Substitutions in a nanobody designed against a Selenomonas ruminantium tetratricopeptide repeat protein

The target is a tetratricopeptide repeat-containing protein from Selenomonas ruminantium, or possibly one domain of it.

Target sequence: MNDSKEVAAYFNRGVCYMQMKSYTNALNDFNVAITINPKFANGYLYYMRGNTYGILGDFDKAIVDHKKALEINPNFEEARRSLQADYENMKMRG

Starting nanobody, numbered sequentially along the chain: QVQLVESGGGSVQAGGSLRLSCAASGRTFSIFGMAWFRQAPGKERENVAVIDRVEGSTYYAESVKGRFTISRDNAKNTVYLQMNSLKPEDTAVYYCAANTVYEEGARRPEDFSYWGQGTQVTVSS

Modelled complex:
């Protein structure tokens, strides 16, 4: 069994880093959390990493992550809207 | 970082209905759960209902099941409590609460980091 406390700690710290606008640190924590349990938090883990990539302008990676969030949780409307925004941002190239 | 403002409280006759609202502002993307608590004079604050943003699941105290409905509007960062078939024992100050650390099954007051100022609900016989 994976350690749900361990995954939650990395996820919550990553979210905290997002609030602080420390996006590289947020990515590092989300990456560790995904390694431990990629399905943690019903798609919110990939959703948050996708949002971080989007803020950093890496729309290719944002699209991949937001699609993963929707694979885990097909009813995740916030991720669907973010995916749409990723496509629009990628179309504008910046 | 997160501010919560309740509204919709007031006085109503037994059998009536009220709808409470709680608007969240600030760094709201990190809210993973919202809840309503209530506190009658001389009693401890008790959980009324919880809604989980991540799973979308709800919890209700046994005393309000079938009468109260918690719901959310993520676009407005607002949670609602629809209170039907009100009884005098529902009289209390109602508080909105939010947690920003993801934990499954958050229900106790200590599980919530942010609190509103409360709104009075009075149900007369």
């Amino acid at each position: 069994m994976n350690d749900s406390k361990e995954v939650a700690a990395y996820f919550n710290r990553g979210v905290c880093y997002m609030q602080m606008k420390s996006y590289t640190n947020a990515l590092n924590d989300f990456n560790v959390a995904i390694t431990i349990n990629p399905k943690f938090a019903n798609g919110y883990l990939y959703y948050m990493r996708g949002n971080t990539y989007g803020i950093l302008g890496d729309f290719d990676k944002a699209i991949v992550d937001h699609k993963k969030a929707l694979e885990i949780n097909p009813n995740f409307e916030e991720a669907r809207r973010s995916l749409q925004a990723d496509y629009e941002n990628m179309k504008m190239r910046g | 970082q997160v501010q919560l403002v309740e509204s919709g409280g007031g006085s109503v006759q037994a059998g009536g209905s009220l709808r409470l609202s709680c608007a969240a502002s600030g760094r709201t993307f990190s809210i993973f759960g919202m809840a309503w608590f209530r506190q009658a004079p001389g009693k401890e604050r008790e959980n009324v209902a919880v809604i989980d943003r991540v799973e979308g699941s709800t919890y209700y105290a046994e005393s309000v099941k079938g009468r109260f409905t918690i719901s959310r509007d993520n676009a407005k960062n607002t949670v609602y409590l629809q209170m039907n078939s009100l009884k005098p024992e529902d009289t209390a100050v109602y508080y909105c609460a939010a947690n920003t650390v993801y934990e499954e099954g958050a229900r106790r007051p200590e599980d919530f980091s942010y609190w509103g100022q409360g709104t009075q609900v009075t149900v007369s016989s």

All structures here are computed, and every verdict on binding is a prediction drawn from scoring a modeled interface, not a measurement.

The first mutant changes the nanobody's Phe29 to Ser and Phe32 to Arg in CDR1, and Arg53 to Tyr in CDR2, and it underperforms the starting design in silico. Originally, Phe29 packs against target Met18, Gln19 and Met48, while Phe32 lies against target Phe11, Val15, Tyr44 and Met48. Arg53 packs and hydrogen bonds with target Tyr44 and forms a salt bridge to target Glu78. The mutant cannot be placed reliably on the target. A small polar group and a charge probably suit this largely nonpolar surface poorly, although the three substitutions cannot be separated. The starting sequence remains the working design.

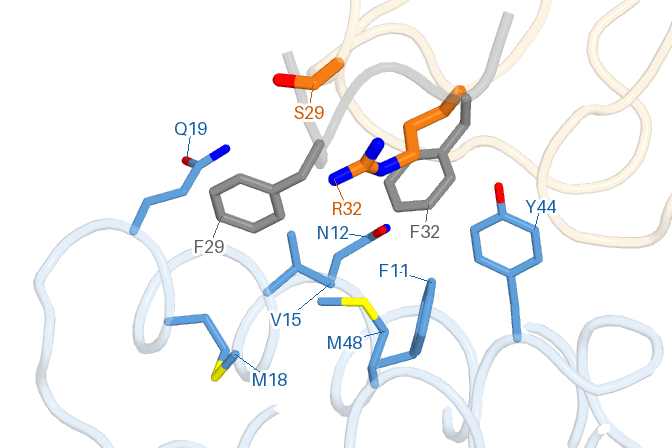
Phe32 to Arg and Phe29 to Ser near target Phe11, Val15, Met18, Gln19, Tyr44 and Met48, with old side chains gray, new ones orange and target residues blue. These views use one predicted model apiece and draw its polar contacts as dashes; the description keeps to bonds found in a majority of the models.

Changing Ala106 to Pro in CDR3 leaves the score essentially level. Neither residue makes a lasting contact with the target. Proline restricts the backbone, which the loop appears to tolerate here, but the substitution is not retained.

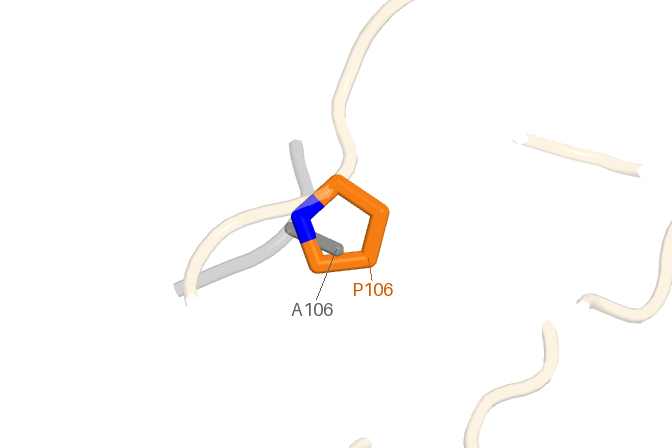
Ala106 to Pro, with no target residue close enough to be drawn.

A mutant combining Phe29 to Tyr, Phe32 to Leu and Arg53 to Asn is inferior by the score. No dependable binding arrangement emerges to replace the original packing of the phenylalanines. Tyrosine adds a hydroxyl beside the target's methionines, leucine offers less surface than a ring, and asparagine cannot form a salt bridge with target Glu78. Any of these could contribute, and none is kept.

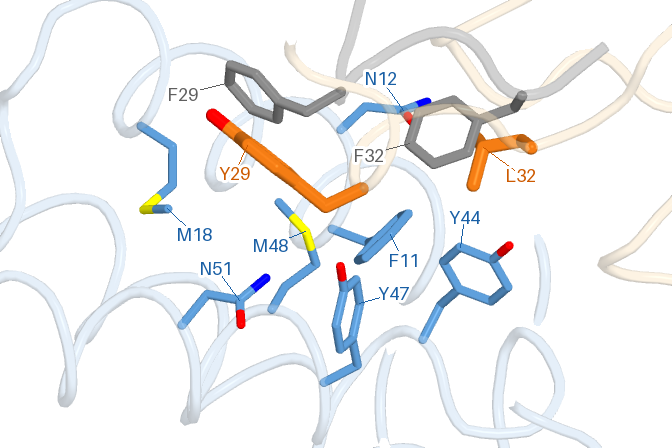
Phe29 to Tyr and Phe32 to Leu, shown with target Phe11, Met18, Tyr44, Tyr47 and Met48.

With Gly33 to Thr in CDR1, and Val101 to Gly and Glu104 to Lys in CDR3, the nanobody underperforms the working design in silico. Of the original residues, only Val101 steadily touches the target, packing against Asn12. The mutant's position on the target is uncertain. Glycine removes that packing side chain and may loosen CDR3, but the added bulk at 33 or the charge reversal at 104 could also be responsible.

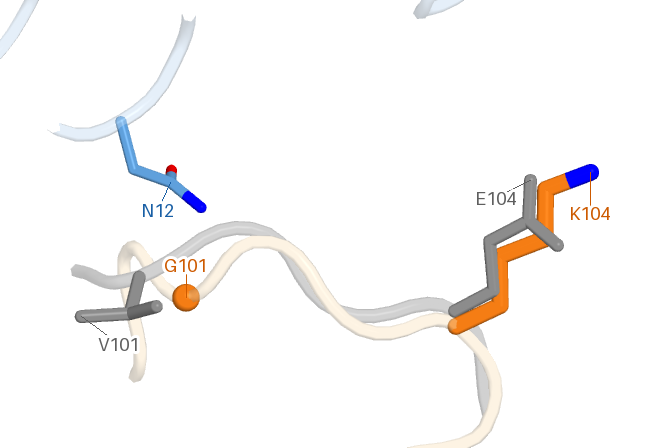
Val101 to Gly and Glu104 to Lys near target Asn12, with the mutant laid onto the earlier design's pose.

The next mutant carries Arg53 to Phe, Glu103 to Leu and Ala106 to Pro, and it outperforms the working design in silico by a wide margin. Phe53 gives up the arginine's hydrogen bond and salt bridge and only grazes target Tyr44. Target Glu78 instead pairs with Arg72 of the nanobody framework. Positions 103 and 106, both in CDR3, have no steady target contact before or after.

These contacts do not readily account for so large a gain. Removing Arg53 may leave Glu78 free for Arg72, and the CDR3 changes may influence loop shape. Pro106 has little effect alone, but the shares of the substitutions in this combination are unresolved. All three enter the working design.

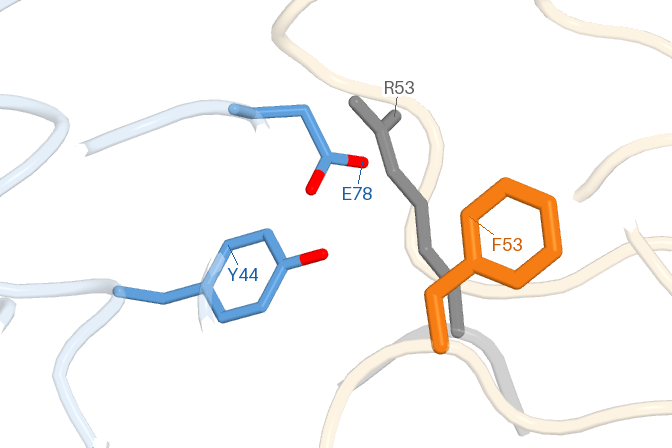
Arg53 to Phe, shown with target Tyr44 and Glu78.

Reverting Phe53 to Arg and Leu103 to Glu while changing Thr100 to Val gives a mutant that is far inferior by the score. In the working design, Phe53 brushes target Tyr44, Thr100 in CDR3 lightly touches target Val15 and Gln19, and Leu103 has no persistent partner. The mutant yields no trustworthy pose. It restores two charges and removes a hydroxyl at once, so the cause cannot be assigned.

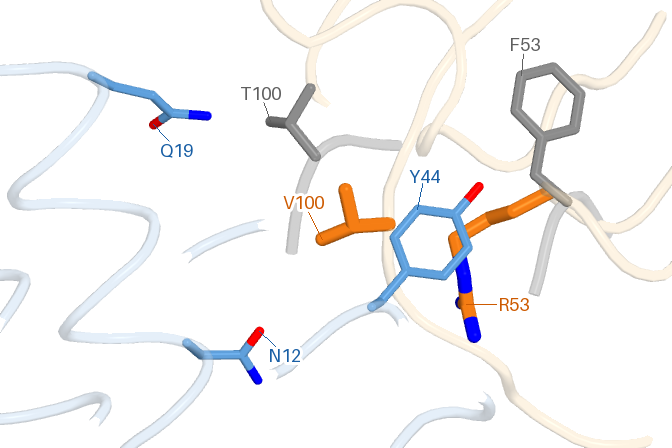
Thr100 to Val and Phe53 to Arg, laid onto the earlier design's pose near target Asn12, Gln19 and Tyr44.

The same reversions, Phe53 to Arg and Leu103 to Glu, paired with Val101 to Pro, also greatly underperform in silico. Val101 makes light contact with target Asn12 in the working design, whereas the mutant has no well-defined placement. Proline could distort this part of CDR3. The shared decline of these two mutants is consistent with Phe53, Leu103 or both being valuable, though each includes a further substitution.

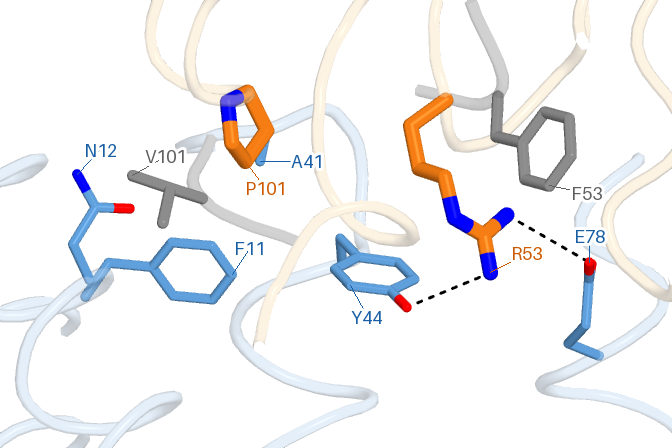
Phe53 to Arg and Val101 to Pro, shown with target Phe11, Asn12, Ala41, Tyr44 and Glu78.

Ile31 to Asn in CDR1, Phe53 to Ile and Tyr102 to Met in CDR3 together make the nanobody much inferior by the score. Before the change, Ile31 and Phe53 sit at the edge of target Tyr44. Tyr102 packs against target Phe11, Phe40 and Ala41, and its backbone hydrogen bonds to target Asn12. The mutant's interface cannot be modeled with confidence. Flexible methionine may be a poor replacement for a flat ring among aromatic neighbors, but its effect is not isolated.

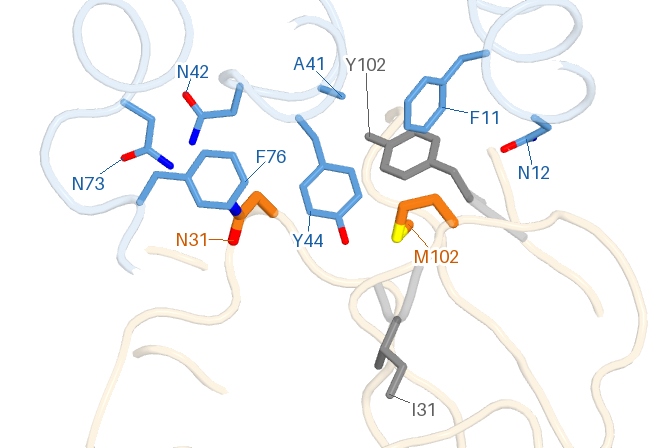
Tyr102 to Met and Ile31 to Asn, shown with target Phe11, Asn12, Ala41, Asn42 and Tyr44.

On its own, Phe53 to Leu underperforms in silico. The light contact of Phe53 with target Tyr44 gives way to a backbone hydrogen bond with the same residue, so the decline is not evident from the contacts. Since both side chains are nonpolar, hydrophobicity alone seems insufficient, and the size or shape of phenylalanine may matter. Phe53 stays.

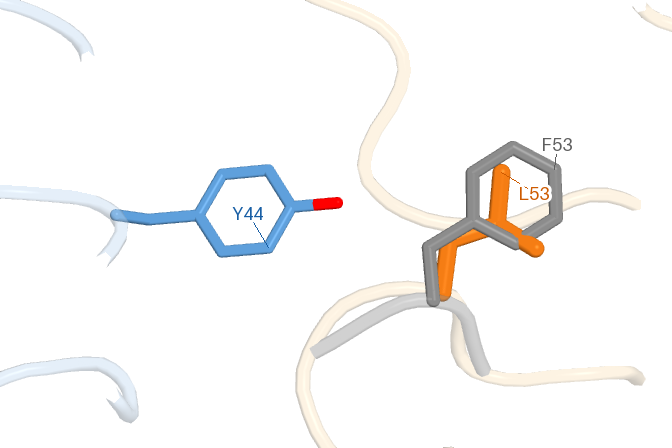
Phe53 to Leu beside target Tyr44.

The single substitution Gly33 to Ala is superior by the score. Neither residue engages the target steadily, which suggests an indirect effect. Alanine narrows the conformations open to the backbone and may steady the neighboring Phe32 with little added bulk. The larger, branched threonine appears at this position only in a combined mutant, so a size limit is possible but unproven. Ala33 joins the working design.

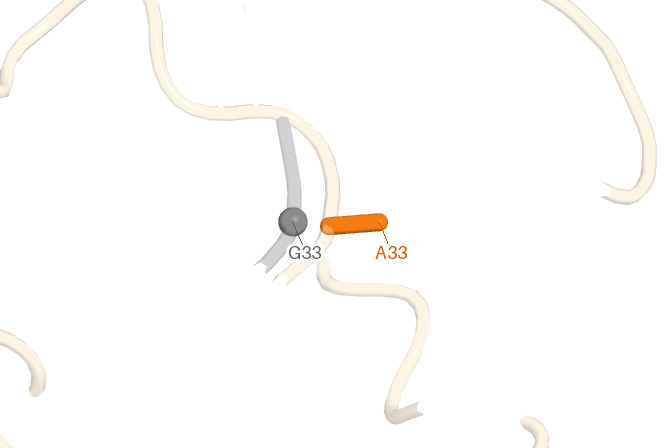
Gly33 to Ala, with no target residue near enough to appear.

When Thr100 to Val is introduced alone, the mutant underperforms sharply in silico. Thr100 has no steady target contact in the current working design, and Val100 just reaches target Val15 and Gln19. Meanwhile, Arg27 in CDR1 loses its hydrogen bond to the backbone of target Gln19. Valine resembles threonine in shape but lacks its hydroxyl, which may help organize the loop. This substitution could also explain part of the decline in the earlier mutant that contains it. Thr100 is retained.

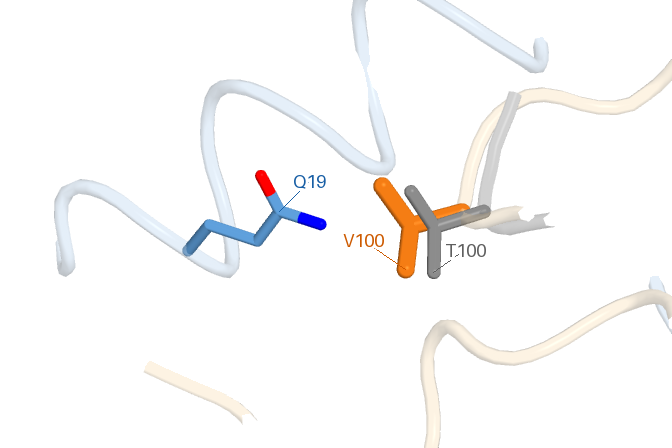
Thr100 to Val beside target Gln19.

A CDR1 mutant with Arg27 to Lys, Ile31 to Arg and Phe32 to Leu is inferior by the score, and by a large amount. Arg27 hydrogen bonds to the backbone of target Met18 and Gln19 and packs against Gln19, whereas Lys27 holds no lasting contact. Arg31 skims target Tyr44, much as Ile31 does. Leu32 still packs against Tyr44 but loses target Phe11, Val15 and Met48. Lysine keeps the charge without arginine's broad array of hydrogen bond donors, and leucine apparently cannot span the hydrophobic patch. Both losses are plausible causes, although neither is tested separately.

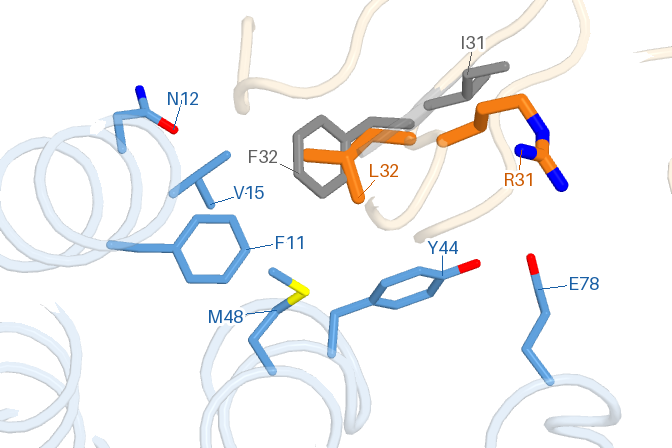
Phe32 to Leu and Ile31 to Arg, shown with target Phe11, Val15, Tyr44, Met48 and Glu78.

Replacing Asn99 with Ser in CDR3 produces a mutant that underperforms in silico. Neither side chain touches the target consistently, yet the hydrogen bond from nanobody Arg27 to the target Gln19 backbone disappears. Asparagine may support the loops in a way the shorter serine cannot, and it is kept.

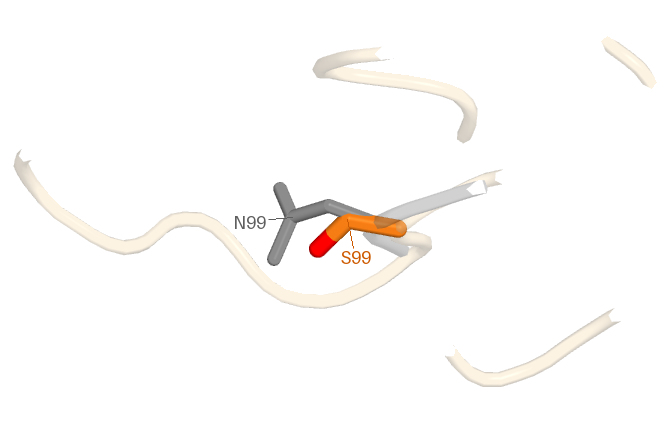
Asn99 to Ser, with no target residue within drawing range.

Gly105 to Asp, also in CDR3, performs about the same as the working design in silico and is not adopted. The position lacks steady target contacts with either residue. Nanobody Arg27 again loses its hydrogen bond to target Gln19, here without an evident penalty. That loss alone is therefore unlikely to explain the results at positions 99 and 100.

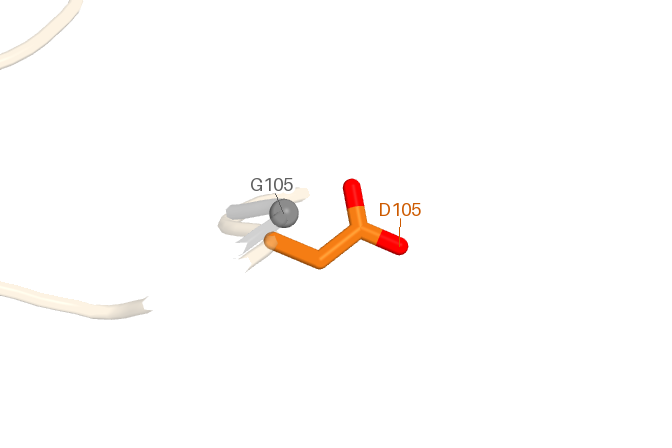
Gly105 to Asp, with no target residue close enough to be shown.

By the score, Ile31 to Gly is far inferior. The slight contact of Ile31 with target Tyr44 vanishes, and the nanobody shifts on the target. Its Phe29 leaves target Met18 and Gln19 and gains packing against Tyr44, while its Arg27 loses the bond to the Gln19 backbone. Ile31 may thus help hold CDR1 in register, a role that flexible glycine would fill poorly. The working design is unchanged.

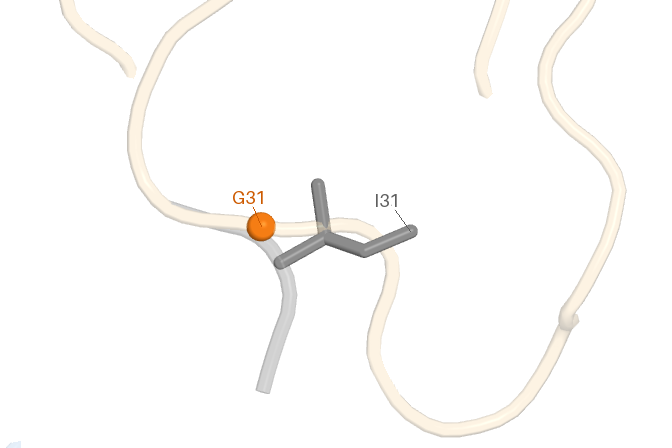
Ile31 to Gly, with no target residue near enough to be drawn.

Combining Phe53 to Val and Glu55 to Asp in CDR2 with Tyr102 to Lys gives a mutant that underperforms heavily in silico. Phe53 and Glu55 originally make marginal contact with target Tyr44 and Asn42, respectively, while Tyr102 lies against target Phe11, Phe40 and Ala41. No convincing pose is obtained for the mutant. A charged lysine is probably ill suited to that nonpolar site, though the smaller CDR2 side chains may share responsibility.

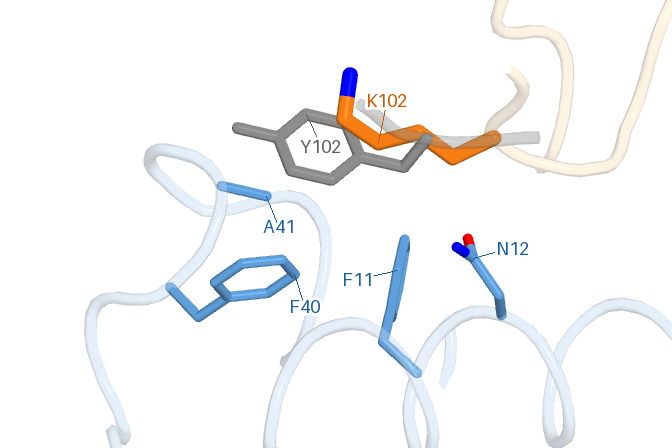
Tyr102 to Lys, shown with target Phe11, Asn12, Phe40 and Ala41.

The best design overall carries Gly33 to Ala, Arg53 to Phe, Glu103 to Leu and Ala106 to Pro. It far outperforms the starting nanobody in silico, and its predicted interface is of moderate confidence.

Final sequence: QVQLVESGGGSVQAGGSLRLSCAASGRTFSIFAMAWFRQAPGKERENVAVIDFVEGSTYYAESVKGRFTISRDNAKNTVYLQMNSLKPEDTAVYYCAANTVYLEGPRRPEDFSYWGQGTQVTVSS

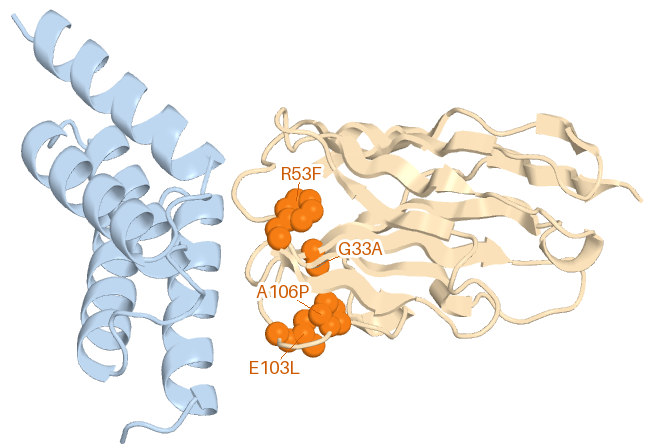
The final complex, with the target pale blue, the nanobody pale orange and side chains that differ from the start as orange spheres.

The predictions favor a binder that covers the target's nonpolar surface with aromatic side chains. Phe29 lies on target Met18, Gln19 and Met48, Phe32 on Phe11, Val15, Tyr44 and Met48, and Tyr102 on Phe11, Phe40 and Ala41. Compact nonpolar residues extend this packing, with Val54 on target Ala41 and Tyr44, and Val101 on Asn12. Polar contacts complete the interface. Arg27 bonds to the backbone of target Met18 and Gln19, Ser30 bonds to Gln19, and the backbones of Val54 and Tyr102 bond to target Asn42 and Asn12, respectively. Framework Arg72 supplies a positive partner for target Glu78.

Nanobody residues with little direct contact also matter. Single substitutions favor Ile31 over glycine, Ala33 over glycine, Phe53 over leucine, Asn99 over serine and Thr100 over valine, while Leu103 and Pro106 are supported only in combination with Phe53. The predictions argue against smaller or charged replacements for the aromatics at 29, 32 and 102, though that evidence comes from combined mutants. They also caution against assuming that a residue is free to change because it scarcely touches the target.